The target is PilM, a pilus assembly protein from Acetobacteraceae, possibly represented here by a single domain. Its site combines helices rich in phenylalanine and methionine with neighbouring strands and loops.

Target sequence: MEYSKKINFQPVKVNSKTVSSITVTLPTAVQFAKFVEAGKNKSDMDAMFELVSECSGETPLTIKNLWFFVVQDAFSFLTQAPGTSSEKATKTSSETGES

Starting antibody Fv: VH: QVQLVQSGAEVKKPGSSVKVSCKASGGSLRYQPVGWVRQAPGQGLEWVGSVFMMLNIANYARKFQGRVTITADKSSNIAYMELTSLRFEDTAVYYCAREAQLISEQRGQQSTLTMDVWGQGTTVTVSS VL: QSALTQPPSASGSPGQSVTISCTGTYNDIEEYESTSWYQQHAGKVPKLMIFEDSVRISGVPDRFSGSKSGNTASLTVSGLQAEDEADYYCSSNILGTQVFVFGGGTKLTVL

Modelled complex:
Amino acid sequence: MEYSKKINFQPVKVNSKTVSSITVTLPTAVQFAKFVEAGKNKSDMDAMFELVSECSGETPLTIKNLWFFVVQDAFSFLTQAPGTSSEKATKTSSETGES
Amino acid sequence: QVQLVQSGAEVKKPGSSVKVSCKASGGSLRYQPVGWVRQAPGQGLEWVGSVFMMLNIANYARKFQGRVTITADKSSNIAYMELTSLRFEDTAVYYCAREAQLISEQRGQQSTLTMDVWGQGTTVTVSS
Amino acid sequence: QSALTQPPSASGSPGQSVTISCTGTYNDIEEYESTSWYQQHAGKVPKLMIFEDSVRISGVPDRFSGSKSGNTASLTVSGLQAEDEADYYCSSNILGTQVFVFGGGTKLTVL
Repeated sequence: MEYSKKINFQPVKVNSKTVSSITVTLPTAVQFAKFVEAGKNKSDMDAMFELVSECSGETPLTIKNLWFFVVQDAFSFLTQAPGTSSEKATKTSSETGES
Repeated sequence: QVQLVQSGAEVKKPGSSVKVSCKASGGSLRYQPVGWVRQAPGQGLEWVGSVFMMLNIANYARKFQGRVTITADKSSNIAYMELTSLRFEDTAVYYCAREAQLISEQRGQQSTLTMDVWGQGTTVTVSS
Repeated sequence: QSALTQPPSASGSPGQSVTISCTGTYNDIEEYESTSWYQQHAGKVPKLMIFEDSVRISGVPDRFSGSKSGNTASLTVSGLQAEDEADYYCSSNILGTQVFVFGGGTKLTVL
């Protein structure tokens, strides 16, 4: 399934553990609704951290200690609209690789 | 659905500054970066920089650091690019584009940023 | 000093196939994420054609295909038509950054 992205990065230390990758999975409708609601009551930065935490299974502490470009990359992946470009998925040559 | 509309053409003297706007309609840019790409006459595409609209945090190509400022007004759905100390070689068409990671349902491809929606371009001419 | 290198030109006759390469160059430590391809007709804005190396955007004819092997991505235009005459740019991001990179562009001429 192509609803997840693994992001690799130069290692960081969080609570004596070394973290060098995270995997994010597209938010469920409930997770995204929670994110939108958080933006009403919290900073946009904190709302973003919470969404990435929810969708990665990583703690908020871990997410906050990552390189910022990793969090941005994760967030960019998570905020794709489901089905935005997918209604033409059955192409003759592109989605199945090198034909 | 999202359309990007840029401000009009500008004629500037060397040493001055230009500020180009990029407004989205038909959808929001709140959660996406907006990139700026220029194209000098007869030349290729060159990335200038990008701004993460939600946080108003920009990243610049090394070549333009110190002369470019890219900003966002997420509430009005507008991104701006300001280039200072203009030179003749800054004569170009300046495009804004939405950056997005697009989901492919067919394979496990590594998702990456693409520029899937482009503004019409803003011609900046630097002449004396 | 990162660059994506494309041939400056390519040509073919109607009905032929043409392949445009895009090779990551410079230093041993830079790697590129997946490749996108853009078409630009003279005087027009660029248009995204291919993303994630080989995925066509909706509405792009299936005679356009993309692939990648090692550090080289390729765009192949089969069944070449006059309207395919345009400039073609590859792009990618440098892995582990948000630095966007374009190739130098390839002018495709239909003979």

All structures and binding effects described here are computed predictions, not experimental findings. Numbering is sequential along each chain, and residues without a heavy-chain or light-chain label belong to the target.

Initially, heavy-chain Tyr31, Phe52, Met54 and Leu55 cover a hydrophobic patch that includes Phe35, Met48 and Phe75, while the long CDR-H3 loop reaches Lys5, Asp73 and Gln80. Each step mutates the best design so far, the incumbent.

In step 1, heavy-chain G108P with light-chain I57P is predicted to benefit binding. The glycine only grazes Glu2, whereas its replacement rests against Phe77 and may stiffen the loop. The light-chain position makes no lasting contact in either form. Their contributions cannot be separated, and both are kept.

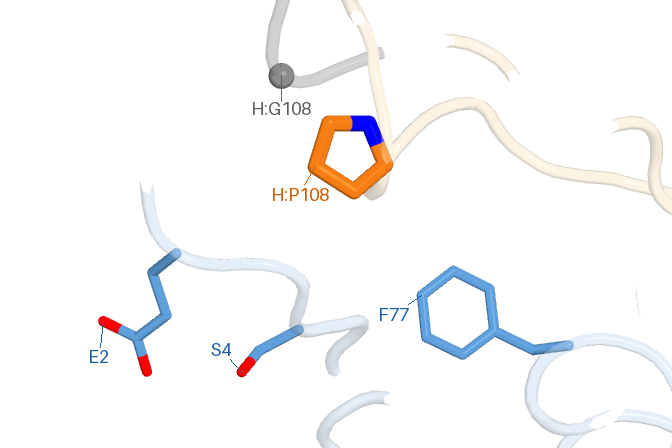
Heavy-chain G108P near Glu2, Ser4 and Phe77, with the old binder laid onto the new pose, the old side chain gray, the new orange and target residues blue. Throughout, dashed lines are the polar contacts of just the one model drawn; the description keeps to bonds found in a majority of the models.

In step 2, heavy-chain I103T, S111D and L113D greatly hinder modelled binding. Threonine adds hydrogen bonds to Gly83 but gives up isoleucine's packing against Ala81 and Pro82. Heavy-chain Asp111 loses serine's contact with Phe77 and backbone hydrogen bond to Lys5, while heavy-chain residue 113 stays marginal. Added polarity seems a poor exchange for packing.

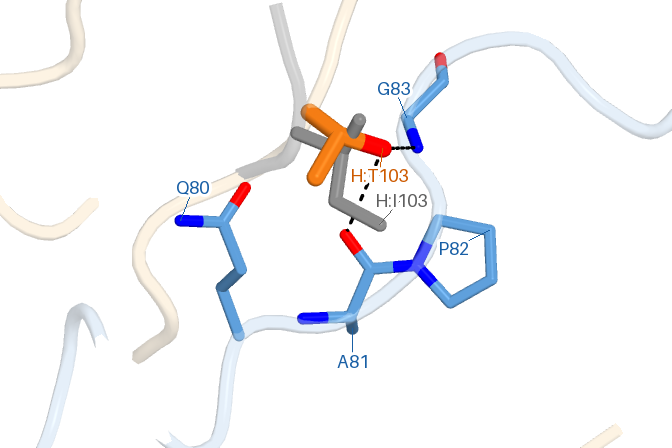
Heavy-chain I103T beside Gln80, Ala81, Pro82 and Gly83.

Step 3 tries heavy-chain S104T, and predicted affinity falls. Neither residue steadily touches the target, but the pose shifts and heavy-chain Pro108 leaves Phe77. Threonine's branched side chain may alter the loop's shape.

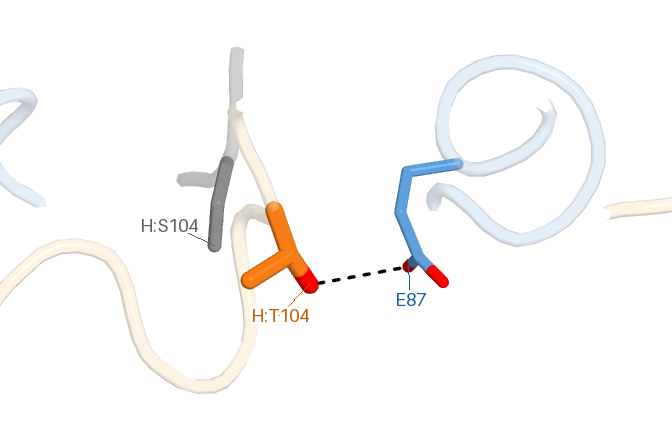
Heavy-chain S104T near Glu87.

In step 4, light-chain N93K is expected to make the antibody a more potent binder, and it is kept. Neither side chain engages the target, so the effect is presumably indirect: light-chain Gln98 now meets Phe69 and hydrogen-bonds to Gln72, and heavy-chain Pro108 reaches Glu2.

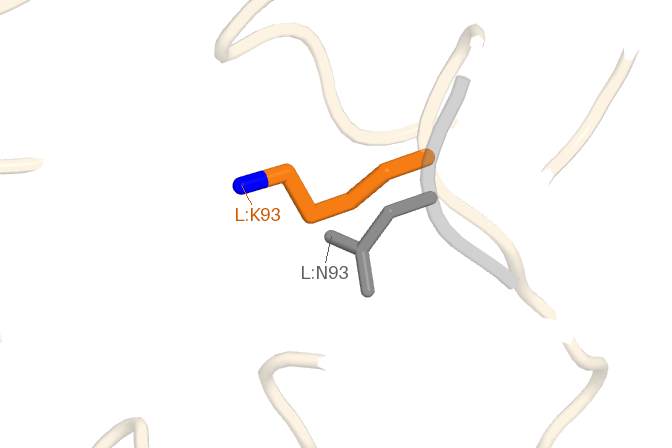
Light-chain N93K, with no target residue close enough to draw.

Step 5 repeats heavy-chain S104T, and the variant is predicted to bind less tightly than the new incumbent. The position again lacks steady contacts. This time heavy-chain Gln101 loses its hydrogen bonds to Asp73, which new loop contacts with Phe77 and Gln80 apparently fail to offset.

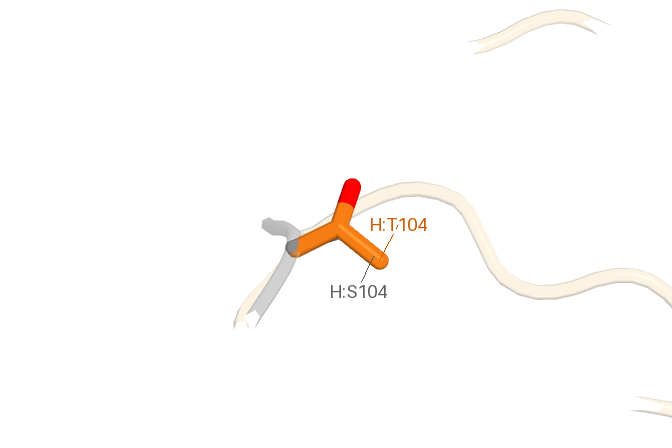
Heavy-chain S104T, with no target residue in drawing range.

In step 6, heavy-chain F52M and S104T with light-chain V55I are computed to be very detrimental to binding. Methionine keeps Phe75 but exchanges Met48 for Gln72, and heavy-chain Met54 also loses Met48. The other two new residues merely brush the target. Since S104T is unfavorable alone, the loss cannot be assigned to F52M.

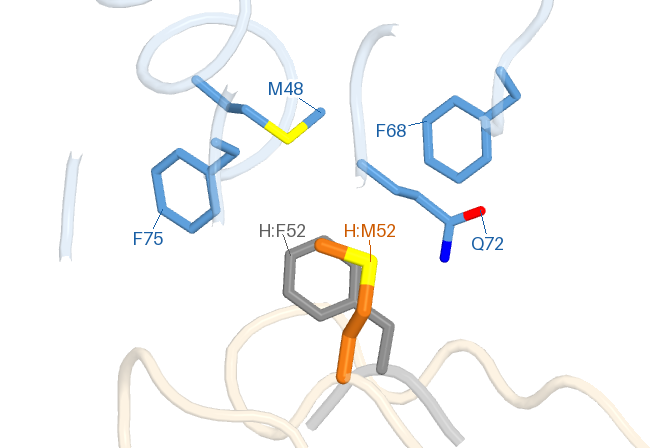
Heavy-chain F52M among Met48, Phe68, Gln72 and Phe75.

In step 7, light-chain G96M is neutral for predicted binding. Methionine lies against Phe69, which glycine scarcely reaches, but heavy-chain Leu55 leaves Phe68 and light-chain Gln98 loses its hydrogen bond to Gln72. Gains and losses appear to cancel, and the incumbent stays.

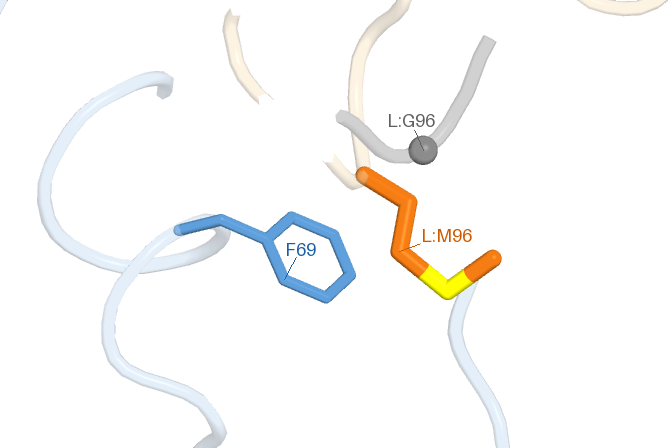
Light-chain G96M beside Phe69.

Step 8 pairs heavy-chain I57M with light-chain Q98M, and modelled affinity drops. The first preserves contact with Phe68. The second retains Phe69 but replaces a hydrogen bond to Gln72 with packing alone, a possible cost that this pairing cannot isolate.

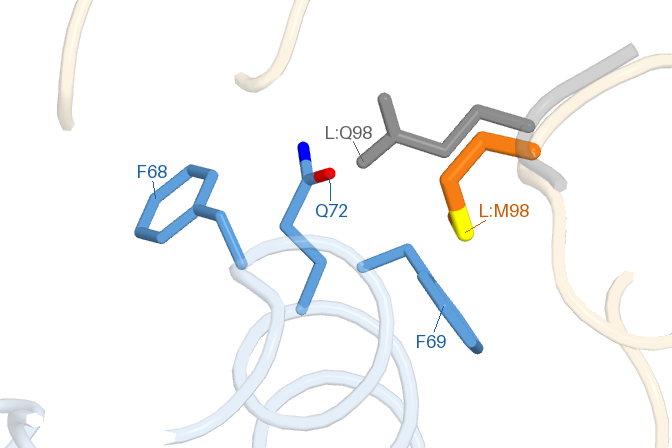
Light-chain Q98M with Phe68, Phe69 and Gln72.

In step 9, heavy-chain Y31M and M54G are expected to make binding far weaker. In the incumbent, the tyrosine covers Phe35, Phe75 and Thr79, and the methionine covers Asp44, Met48 and Phe75. The variant cannot be placed reliably, so its contacts are unknown, but removing a ring and a whole side chain plausibly hollows out the interface.

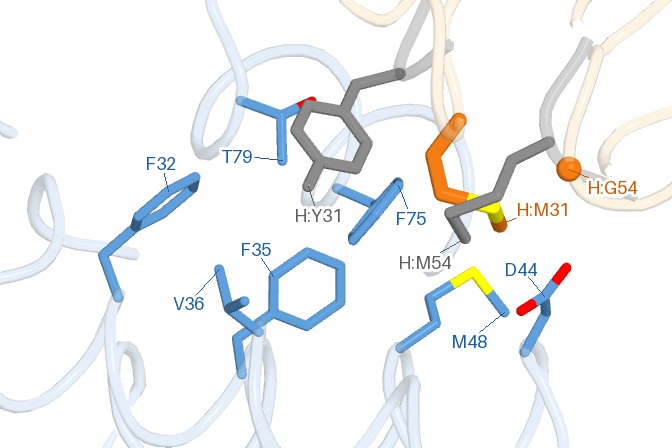
Heavy-chain Y31M and M54G with Phe35, Asp44, Met48, Phe75 and Thr79.

In step 10, the variant with heavy-chain I103T and E105V is predicted to bind much less tightly. The original isoleucine lies along Gln80, Ala81 and Pro82, while the glutamate only skims Met1. No dependable pose emerges to explain the result, although I103T is shared with step 2.

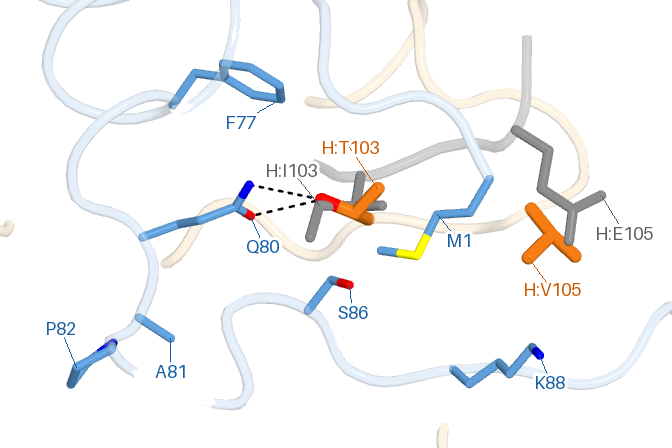
Heavy-chain I103T and E105V with Met1, Gln80, Ala81 and Pro82.

In step 11, heavy-chain F52M and M54F with light-chain G96M are predicted to benefit binding, and all three are kept. Both heavy-chain positions release Met48 and retain Phe75, while the new phenylalanine also reaches Phe35. Light-chain Met96 settles against Phe69. As the pose shifts, heavy-chain Tyr31 trades Phe75 for Phe32 and gains a backbone hydrogen bond to Thr79, though heavy-chain Arg30 loses its salt bridge to Asp44. Relocating the aromatic ring may suit the target's phenylalanine cluster, but M54F is never tested alone, so the credit belongs to the combination.

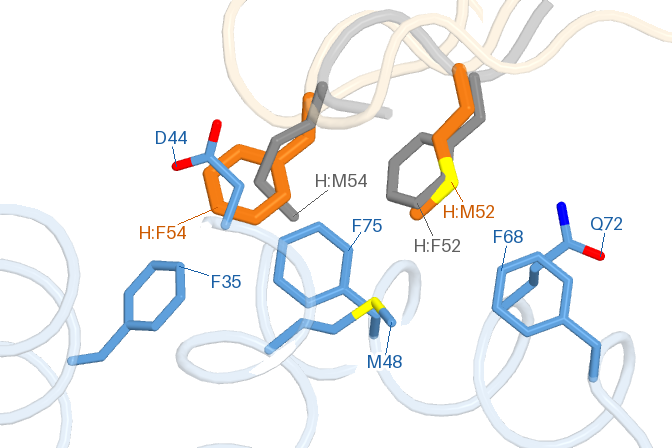
Heavy-chain M54F and F52M among Phe35, Asp44, Met48 and Phe75.

In step 12, heavy-chain R98Q and I103N hinder computed binding. Replacing the arginine removes only a glancing contact with Ala81. Asparagine, however, loses isoleucine's packing from Gln80 to Pro82 and its backbone pairing with Ala81, suggesting again that this stretch prefers a nonpolar partner.

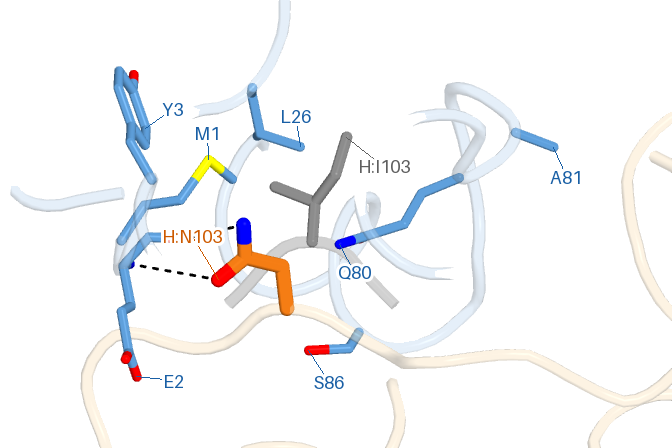
Heavy-chain I103N near Met1, Glu2, Gln80, Ala81 and Ser86.

Step 13 tries heavy-chain Y31S, and predicted affinity falls sharply. Serine still touches Thr79 but loses the backbone hydrogen bond to it and reaches neither Phe32 nor Phe35. This single mutation isolates the tyrosine, whose value probably lies in ring-against-ring packing.

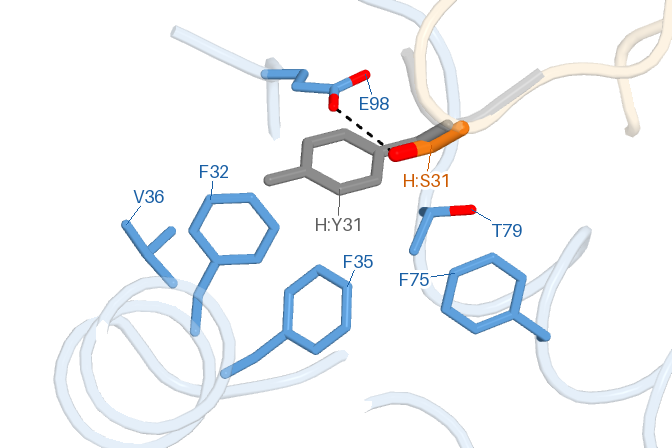
Heavy-chain Y31S with Phe32, Phe35, Phe75 and Thr79.

In step 14, light-chain S58Q is expected to leave the binder about equally potent. A faint contact with Ser85 gives way to faint ones with Lys88 and Thr90, as might be expected at an interface rim. The incumbent stays.

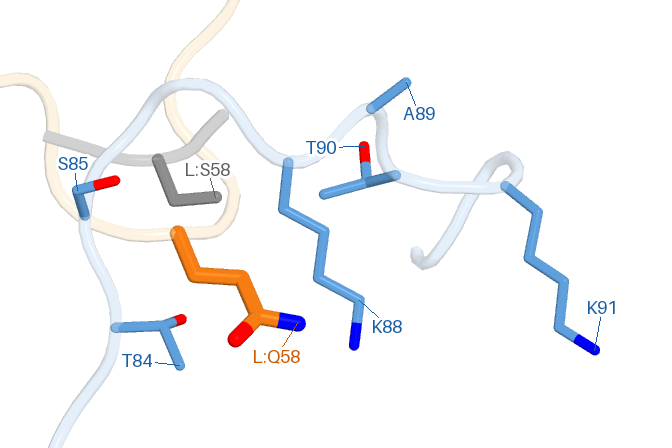
Light-chain S58Q near Ser85, Lys88 and Thr90.

In step 15, the light-chain S58T variant is modelled to bind about as tightly as the incumbent and is not adopted. Threonine brushes Ser86 instead of Ser85, again suggesting a peripheral position that tolerates different polar side chains.

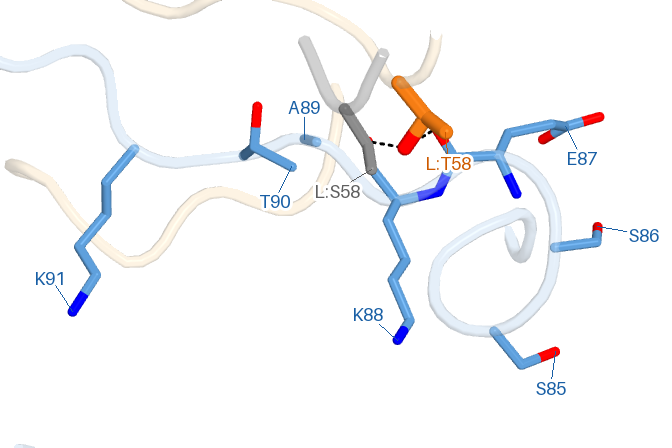
Light-chain S58T near Ser85, Ser86 and Lys88.

In step 16, heavy-chain Y31N and V117I are predicted to be detrimental to binding. Asparagine keeps both the packing and the backbone hydrogen bond at Thr79, yet loses Phe32 and Phe35. Isoleucine loses valine's contact with Thr84. Either may contribute, but the missing ring echoes step 13.

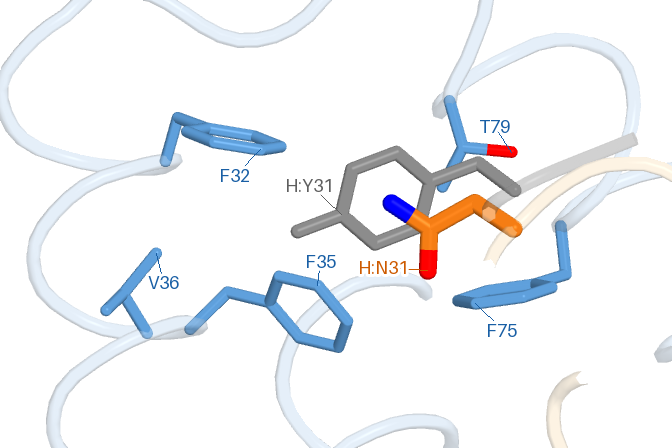
Heavy-chain Y31N with Phe32, Phe35 and Thr79.

In step 17, heavy-chain S111I and light-chain L95W strongly hinder modelled binding. Tryptophan keeps leucine's contacts with Phe69 and Asp73 and adds Ile7. The new isoleucine loses serine's backbone hydrogen bond to Lys5 and contact with Phe77, and heavy-chain Gln109 no longer hydrogen-bonds to Lys6. Extra bulk may displace CDR-H3 from this strand.

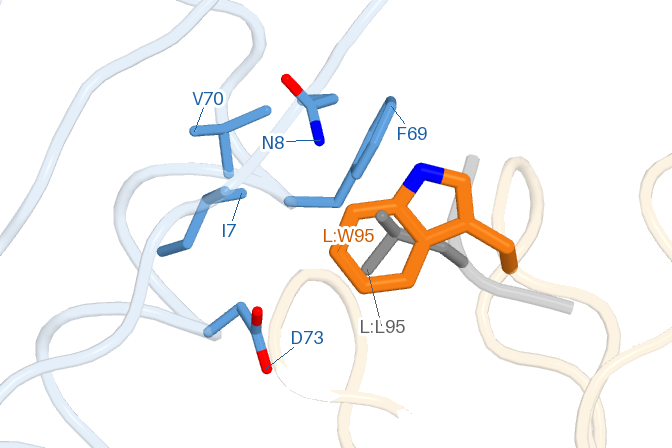
Light-chain L95W beside Ile7, Phe69 and Asp73.

The best design is therefore that of step 11, predicted to bind far better than the start. It carries heavy-chain F52M, M54F and G108P and light-chain I57P, N93K and G96M.

Final sequence: VH: QVQLVQSGAEVKKPGSSVKVSCKASGGSLRYQPVGWVRQAPGQGLEWVGSVMMFLNIANYARKFQGRVTITADKSSNIAYMELTSLRFEDTAVYYCAREAQLISEQRPQQSTLTMDVWGQGTTVTVSS VL: QSALTQPPSASGSPGQSVTISCTGTYNDIEEYESTSWYQQHAGKVPKLMIFEDSVRPSGVPDRFSGSKSGNTASLTVSGLQAEDEADYYCSSKILMTQVFVFGGGTKLTVL

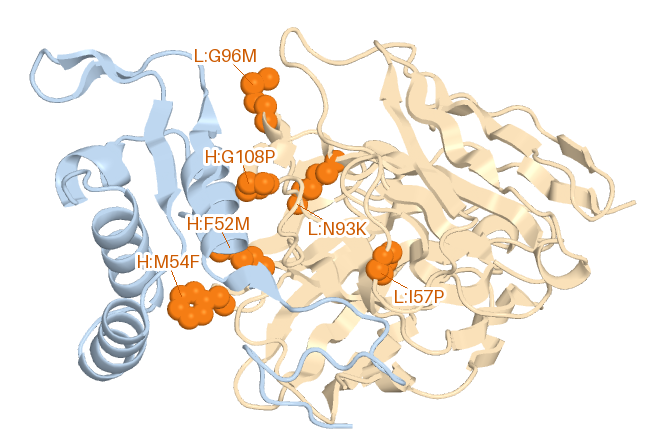
The final complex, with the target pale blue, the binder pale orange and side chains that differ from the start as orange spheres.

The predictions favor a binder that covers the target's hydrophobic helices with aromatic and other nonpolar side chains. Heavy-chain Tyr31 against Phe32 and Phe35 has the clearest support, with heavy-chain Met52 and Phe54 together on Phe75. In CDR-H3, they favor heavy-chain Gln101 hydrogen-bonded to Asp73, nonpolar heavy-chain Ile103 along Gln80 to Pro82, heavy-chain Pro108, and small heavy-chain Ser111 beside Lys5, although this evidence comes from contacts and combined mutations. Light-chain Leu95, Met96 and Gln98 surround Phe69, light-chain Lys93 seems to help indirectly, and light-chain position 58 is tolerant.

The predictions disfavor removing the ring at heavy-chain position 31 and placing threonine at heavy-chain position 104, even though the latter makes no steady contact. With less certainty, they also disfavor polar residues at heavy-chain position 103 and charged or bulky ones at heavy-chain position 111.